# Nanobody mutants against UPF0102 protein SAMN04487827_0766

The target was UPF0102 protein SAMN04487827_0766 from Prevotellaceae.

Target sequence: MAAHNELGRWGEEVASEFLQHQGYEILERDWKSGHHDLDIIATKGDTLVFVEVKTRRNRLYGAPEEAIDYKKRLALQSAINHYVKSHCAYANVRFDVISIVGMIGNNMPEIDHIMDVTLI

Starting nanobody, numbered sequentially along the chain: QLQLVESGGGLVQPGGSLRLSCEASGFIDNILASGWYRQAPGKQRELVAFILSSGKTDYADSVKGRFTISRDNAKNTVYLQMNSLRPEDTAIYYCAALKVAGTTLETYWGKGTPVTVSS

Computed backbone of the complex, before any changes:
């Protein structure tokens, strides 16, 4: 549990730095909306981008965005709507997934930035 | 190509200190993170400490409070200050860098510098 928790925190730090190297501006980390946290909120140009970070030791199952169950997807959509209503100045809104595999204890970490994932 | 060269390893008594250096050369652009891993005989390589391009740091629990990672951007060098060394810190210490390559990361490794902590 503790090791998994640190892996997730490490992954979110790496994802944030990766986005900044790709020209994104980070607005929020761990933004809270009721029962849900949004991992990363960023902008690139006129686009507001919400990013879910998934970290794993090994690549085992399908596409990372498919691992977000329906209940979680509804929660993320609700949190995104809440943020957008409070910050309505963006021409476009997008939800992304960043998958990081093998970061701790692995010699060959992999990262995938999956853009414009449909939540509902 | 990005190249990493470690130095500063050696033999030290328990309770002693060492400072490792990792000098980067070649294509040093887009380095997202640098860090130190170690591998003791018969064990898997493990993360010791890292520093992000933003300056944020983190450490393995086994070294927190004893080791400090730092960076000198003018020299393209990352340091690991190791204090209060213990026999279980004996390992080959490897410098690593994570470089952004398009939408992915590439890991570069140094050749390693041995550290031995014994009486």

All structures and effects on binding were computed by a predictive model, and none was measured.

## CDR1 and CDR2 along the target helix

The first mutant changed binder leucine 32 to glutamate in CDR1, where the leucine lay against target Glu17, Phe18 and His21. Its status: predicted affinity diminished versus the parent sequence, meaning the best design so far. No reliable bound arrangement emerged, plausibly because a negative charge beside Glu17 had replaced hydrophobic packing.

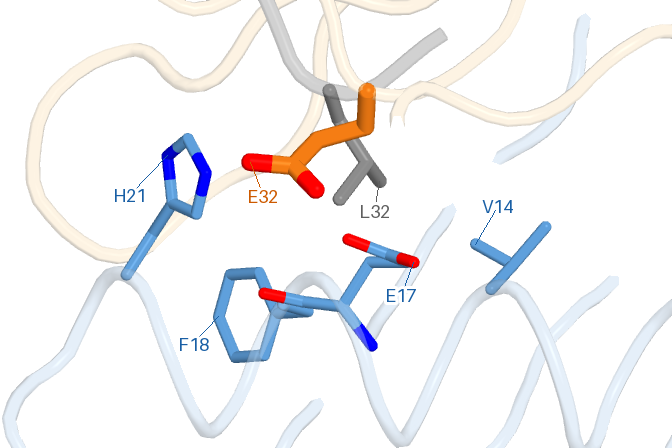
Leucine 32 to glutamate, with the old side chain in gray, the new one in orange, and target Val14, Glu17, Phe18 and His21 in blue. The close-ups each come from a single predicted structure, whose polar contacts are dashed; the text counts only contacts that most of the models share.

In CDR2, serine 54 to arginine replaced a residue that hydrogen-bonded to target Glu17 through both backbone and side chain. For this mutant, predicted affinity held about steady, and the parent was kept. Arginine formed a salt bridge with Glu17 and a hydrogen bond to target Gln20, which perhaps only made up for the serine's lost bonds.

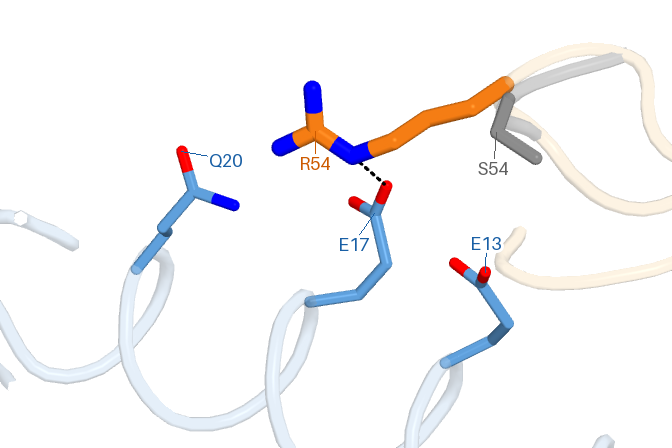
Serine 54 to arginine beside target Glu13, Glu17 and Gln20, with the old binder laid onto the new pose.

Lysine 56 to arginine was paired with threonine 103 to isoleucine in CDR3. The lysine formed a salt bridge with target Glu13 near the like charge of Arg29, and the threonine grazed target Phe18, Gln22 and Ile111. Introduced together, the mutations left modelled affinity roughly conserved and were not adopted. Arginine kept the bridge but now sat near target Arg9, while isoleucine remained peripheral, so the chemistry seemed little changed.

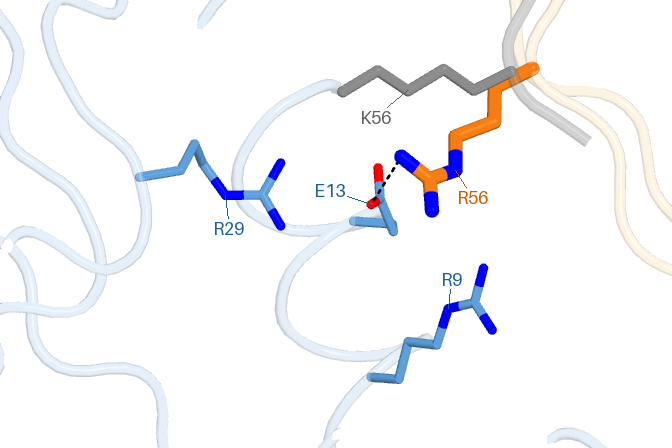
Lysine 56 to arginine, with target Arg9, Glu13 and Arg29.

The next mutant combined leucine 32 to histidine with phenylalanine 50 to tyrosine. The leucine touched target Glu17, Phe18 and His21, and the phenylalanine rested on target Trp10. Predicted affinity worsened, and the parent stayed. The model could not place this binder with confidence. Both mutations added polarity at packing positions, but their effects could not be separated.

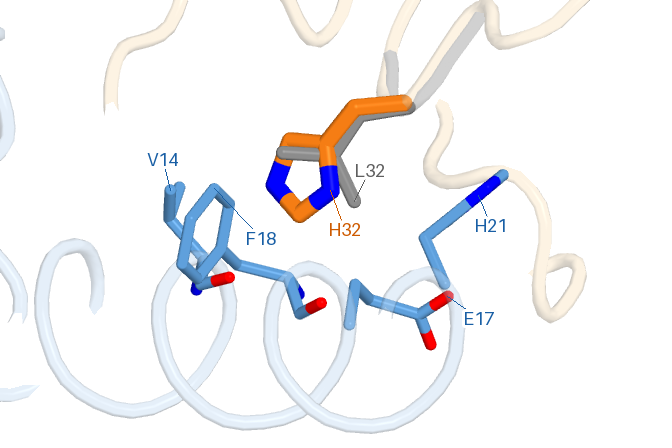
Leucine 32 to histidine, laid onto the earlier design's pose beside target Val14, Glu17, Phe18 and His21.

Leucine 32 to lysine put a positive charge at the same site, next to target Glu17, Phe18 and His21. This mutant showed poorer predicted binding and was dropped. It too lacked a dependable pose. Since both charges fared badly, the position probably needed nonpolar packing more than a partner for Glu17.

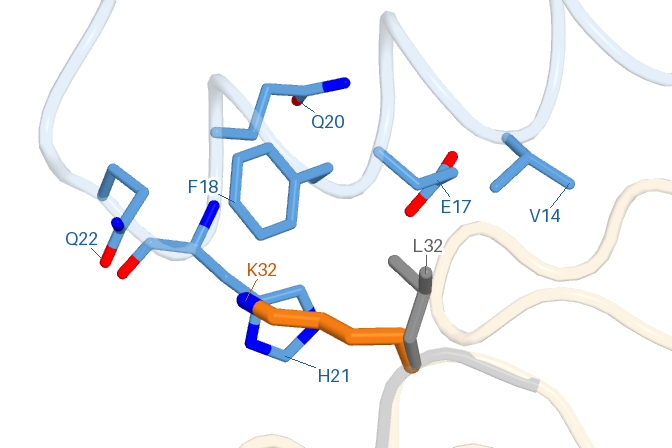
Leucine 32 to lysine, laid onto the earlier design's pose near target Glu17, Phe18, Gln20 and His21.

Serine 53 to arginine altered a CDR2 residue that hydrogen-bonded to target Glu17 and His21. Predicted affinity was essentially retained from the parent sequence, which stayed in place. Arginine kept only the bond to His21, and binder Asn30 gained packing on that histidine, possibly offsetting the loss.

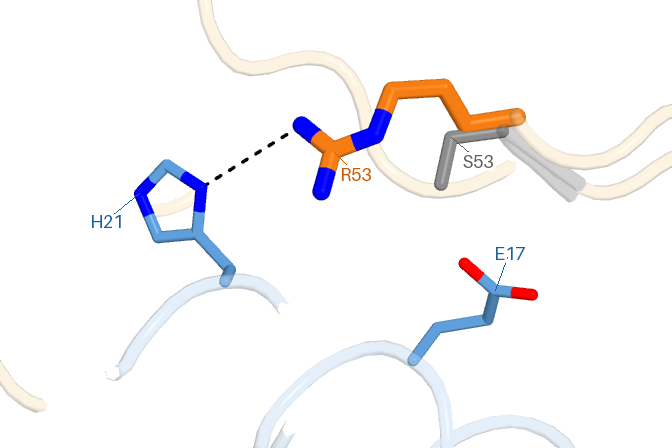
Serine 53 to arginine, with target Glu17 and His21.

Serine 54 to asparagine placed an amide where the serine bonded to target Glu17. For this mutant, computed affinity improved, and it became the parent sequence. Asn54 lay against Glu17 and hydrogen-bonded to both it and target Glu13. Elsewhere, binder Asp58 gained contact with target Trp10, while binder Leu32 and Thr107 lost their packing on target His21 and Pro109, respectively. The amide's reach across neighbouring helix turns may have accounted for the gain.

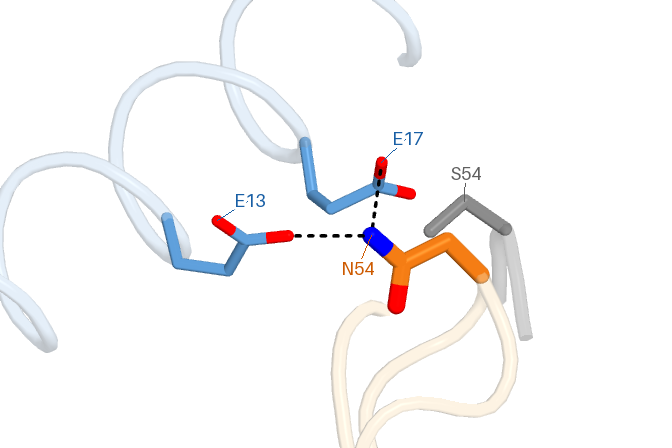
Serine 54 to asparagine, with target Glu13 and Glu17.

## CDR3 and CDR2 across the target's loop, strand and helix

In CDR3, leucine 98 to aspartate came with threonine 103 to serine. In the new parent, the leucine contacted target Met103 and Pro109, and the threonine lay against target His113, their backbones hydrogen-bonded. Introduced into the binder, the pair severely compromised predicted affinity and was discarded. No trustworthy complex was obtained. Burying a carboxylate against nonpolar residues was a likely cause, though neither mutation was tested alone.

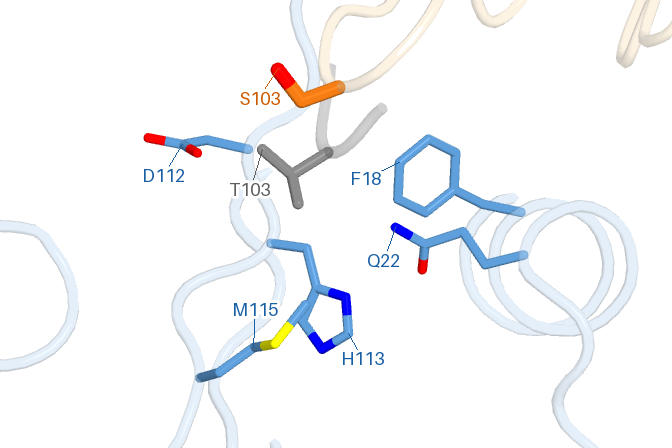
Threonine 103 to serine, laid onto the earlier design's pose near target Phe18, Gln22, Asp112, His113 and Met115.

Asparagine 54 to serine was combined with lysine 56 to arginine. The asparagine bonded to target Glu13 and Glu17, and the lysine paired with the charge of Glu13. Modelled affinity for the target worsened, so the parent was kept. Arginine preserved the salt bridge, but serine bonded only to Glu17. Losing the hydrogen bond to Glu13 fitted the earlier comparison at position 54, although arginine may also have contributed.

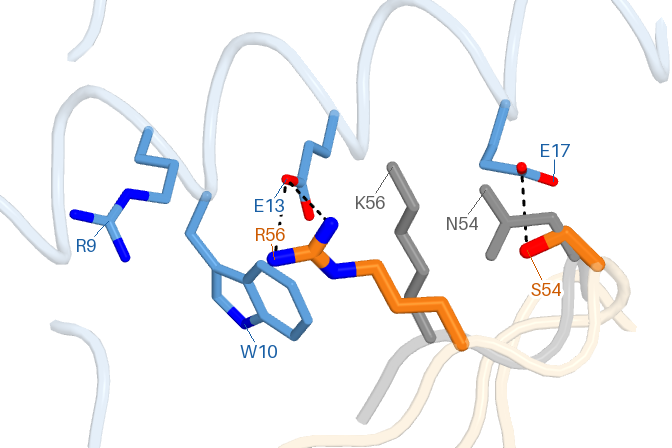
Lysine 56 to arginine and asparagine 54 to serine, with target Arg9, Trp10, Glu13 and Glu17.

Lysine 56 to asparagine shortened and neutralized the side chain that met target Glu13. The mutant showed weaker predicted binding and was set aside. Asparagine only brushed Glu13, and binder Leu52 exchanged contact with target Trp10 for Glu17. This suggested that the lysine's length and salt bridge mattered.

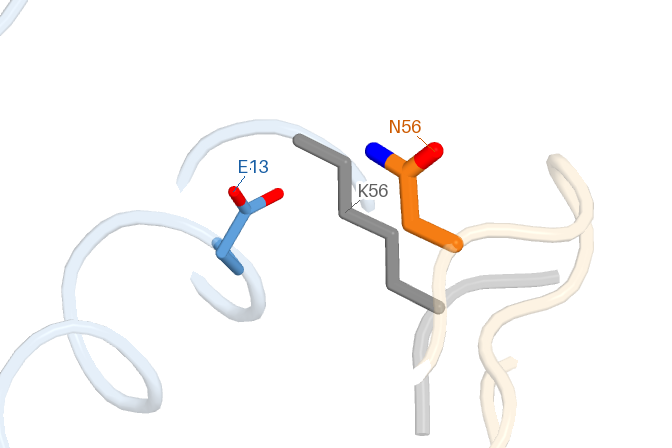
Lysine 56 to asparagine, with target Glu13.

Threonine 104 to isoleucine changed a CDR3 residue in only glancing contact with target Phe18, Ile111 and Asp112. Its status: predicted affinity greatly diminished versus the parent sequence, which was retained. The model found no convincing placement, and the threonine's sparse contacts did not explain so large a loss.

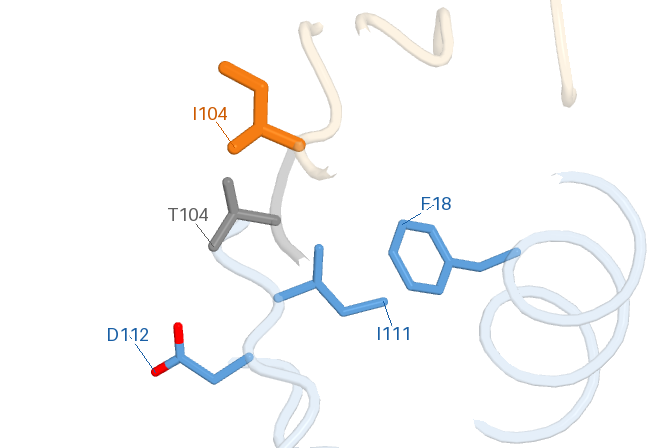
Threonine 104 to isoleucine, with target Phe18, Ile111 and Asp112.

Leucine 52 to methionine was made alongside valine 100 to leucine. Leu52 sat against target Trp10, Glu13 and Val14, and Val100 against target Phe18 and His21. For this mutant, computed affinity declined, and neither mutation was kept. Leu100 held the valine's partners, but Met52 lost Val14 and the binder shifted. Binder Leu32 left target Phe18, and binder Ser53 and Asn54 lost hydrogen bonds to target His21 and Glu17, respectively. One or both longer side chains may have disturbed a close fit.

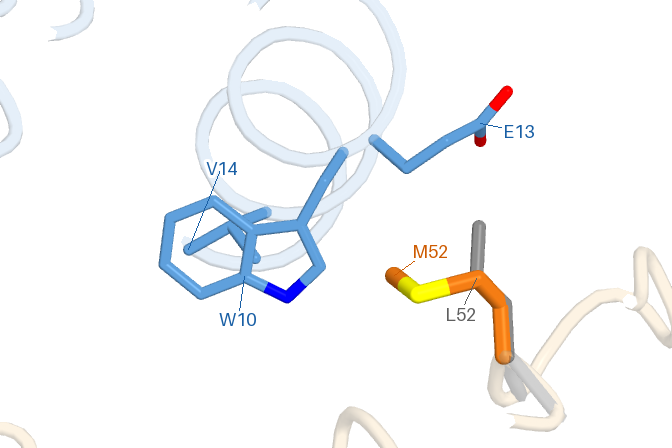
Leucine 52 to methionine beside target Trp10, Glu13 and Val14, with the old binder laid onto the new pose.

## The target loop around Met108 and the adjoining helix

Threonine 107 to serine removed a methyl group from a CDR3 residue resting on target Met108. In the binder, this left predicted affinity largely conserved, and the parent stood. Serine still touched Met108, and binder Arg45 gained a hydrogen bond to the backbone of target Asn106. The methyl group appeared dispensable.

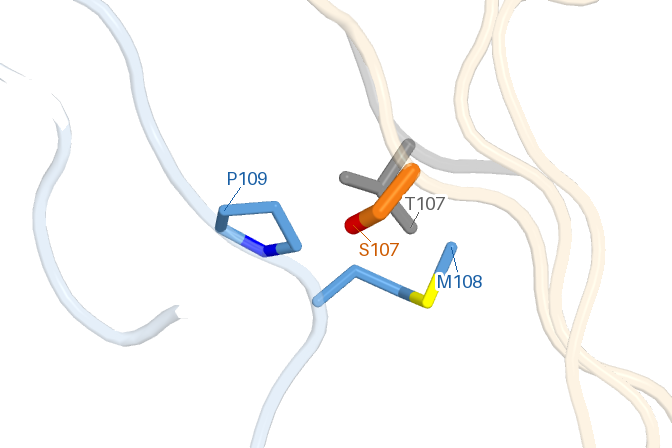
Threonine 107 to serine, with target Met108 and Pro109.

Aspartate 58 to tyrosine was paired with leucine 105 to methionine. The aspartate touched and hydrogen-bonded to target Trp10, while the leucine contacted target Phe18 and Ile111. Predicted affinity for the target improved, and this mutant became the parent sequence. Tyr58 reached target Ile104, and Met105 kept the leucine's partners. In the binder framework, Tyr37 gained packing on target Asn106, Arg45 bonded to that residue's backbone, and Leu47 formed a backbone hydrogen bond with target Gly105, although Trp109 lost target Met108. Closer engagement of the loop may have helped, but neither mutation could be credited alone.

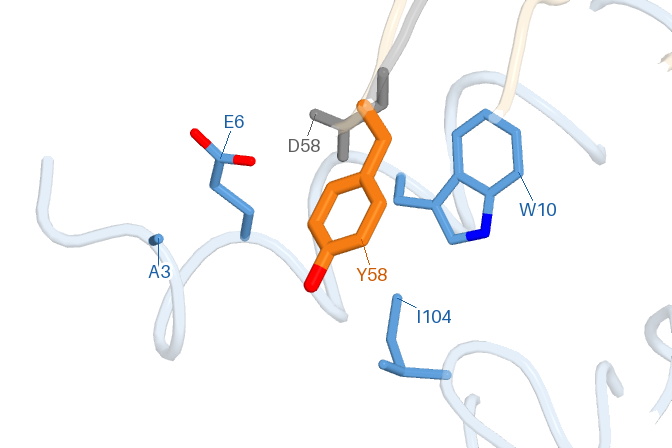
Aspartate 58 to tyrosine, with target Ala3, Glu6, Trp10 and Ile104.

Alanine 33 to isoleucine enlarged a CDR1 residue that scarcely reached target Met108. The mutant showed far better predicted binding and was carried forward as the parent. Isoleucine nestled against target Val14, Met108 and Pro109, probably filling a hydrophobic gap between helix and loop. Binder Leu47 gained packing on target Ile104, while binder Tyr37 lost packing on Met108 and Arg45 lost a hydrogen bond to target Asn107.

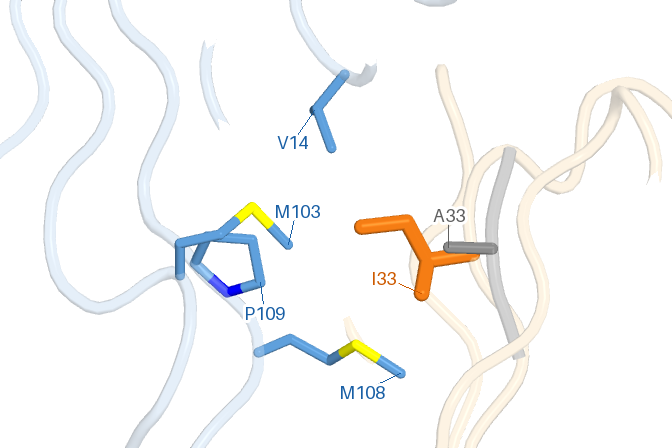
Alanine 33 to isoleucine, with target Val14, Met103, Met108 and Pro109.

Asparagine 54 to serine was then made alone, removing the amide that bonded to target Glu13 and Glu17. Predicted affinity was approximately retained from the parent sequence, which kept its asparagine. Serine bonded to Glu17 through backbone and side chain, and binder Leu52 and Ser53 gained contacts with that glutamate. Binder Lys56 came near target Arg29, and Leu47 lost its bond to target Gly105. Asparagine's earlier advantage thus seemed to depend on the surrounding interface.

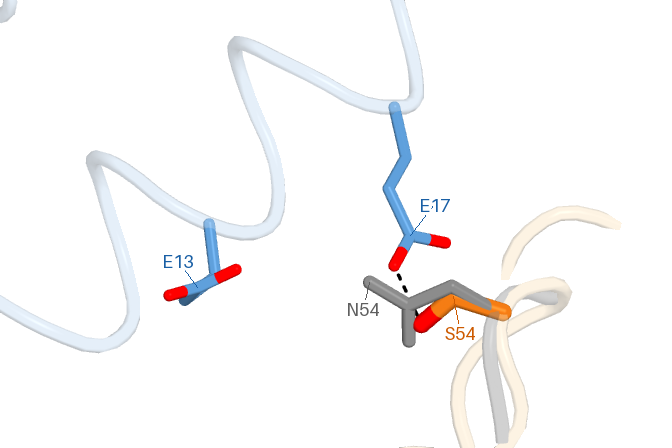
Asparagine 54 to serine, with target Glu13 and Glu17.

## The whole interface

The best design carried Ile33, Asn54, Tyr58 and Met105. Its predicted binding was far better than that of the starting nanobody, and its interface was modelled with confidence.

Final sequence: QLQLVESGGGLVQPGGSLRLSCEASGFIDNILISGWYRQAPGKQRELVAFILSNGKTYYADSVKGRFTISRDNAKNTVYLQMNSLRPEDTAIYYCAALKVAGTTMETYWGKGTPVTVSS

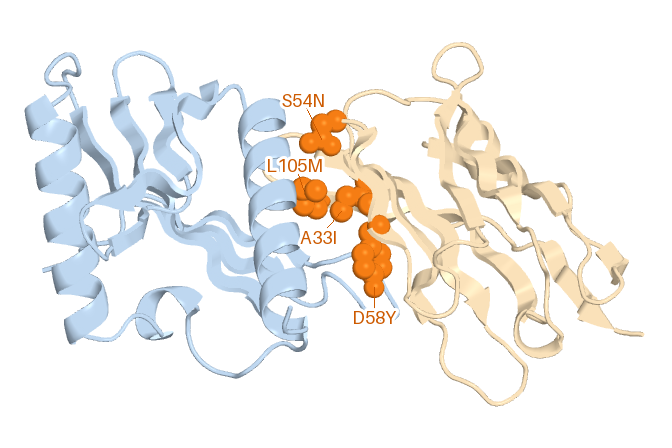
The final complex, with the target in pale blue, the binder in pale orange and the side chains that differ from the start as orange spheres.

The predictions favored a hydrophobic binder surface spanning the target's helix and loop. The clearest single gain came from isoleucine at binder position 33, against target Val14, Met108 and Pro109. Leucine at 32, beside target Phe18, was preferred to either charge. Binder Phe50 and Leu52 covered target Trp10, Val100 met Phe18 and His21, and Leu98 met the loop, although these were mutated only in pairs. Tyr58 and Met105 were favored together.

Along the helix's acidic edge, the predictions favored a long, positive side chain at binder position 56 for target Glu13. Positions 53 and 54 suited hydrogen-bonding residues, with asparagine at 54 matching or beating serine depending on the background. Arginine at either brought no predicted gain.

The changes to avoid were charge at binder position 32, a short neutral residue at 56, and isoleucine in place of Thr104, despite that threonine's slight contact. The predictions also disfavored His32 with Tyr50, Met52 with Leu100 and, most strongly among the pairs, Asp98 with Ser103.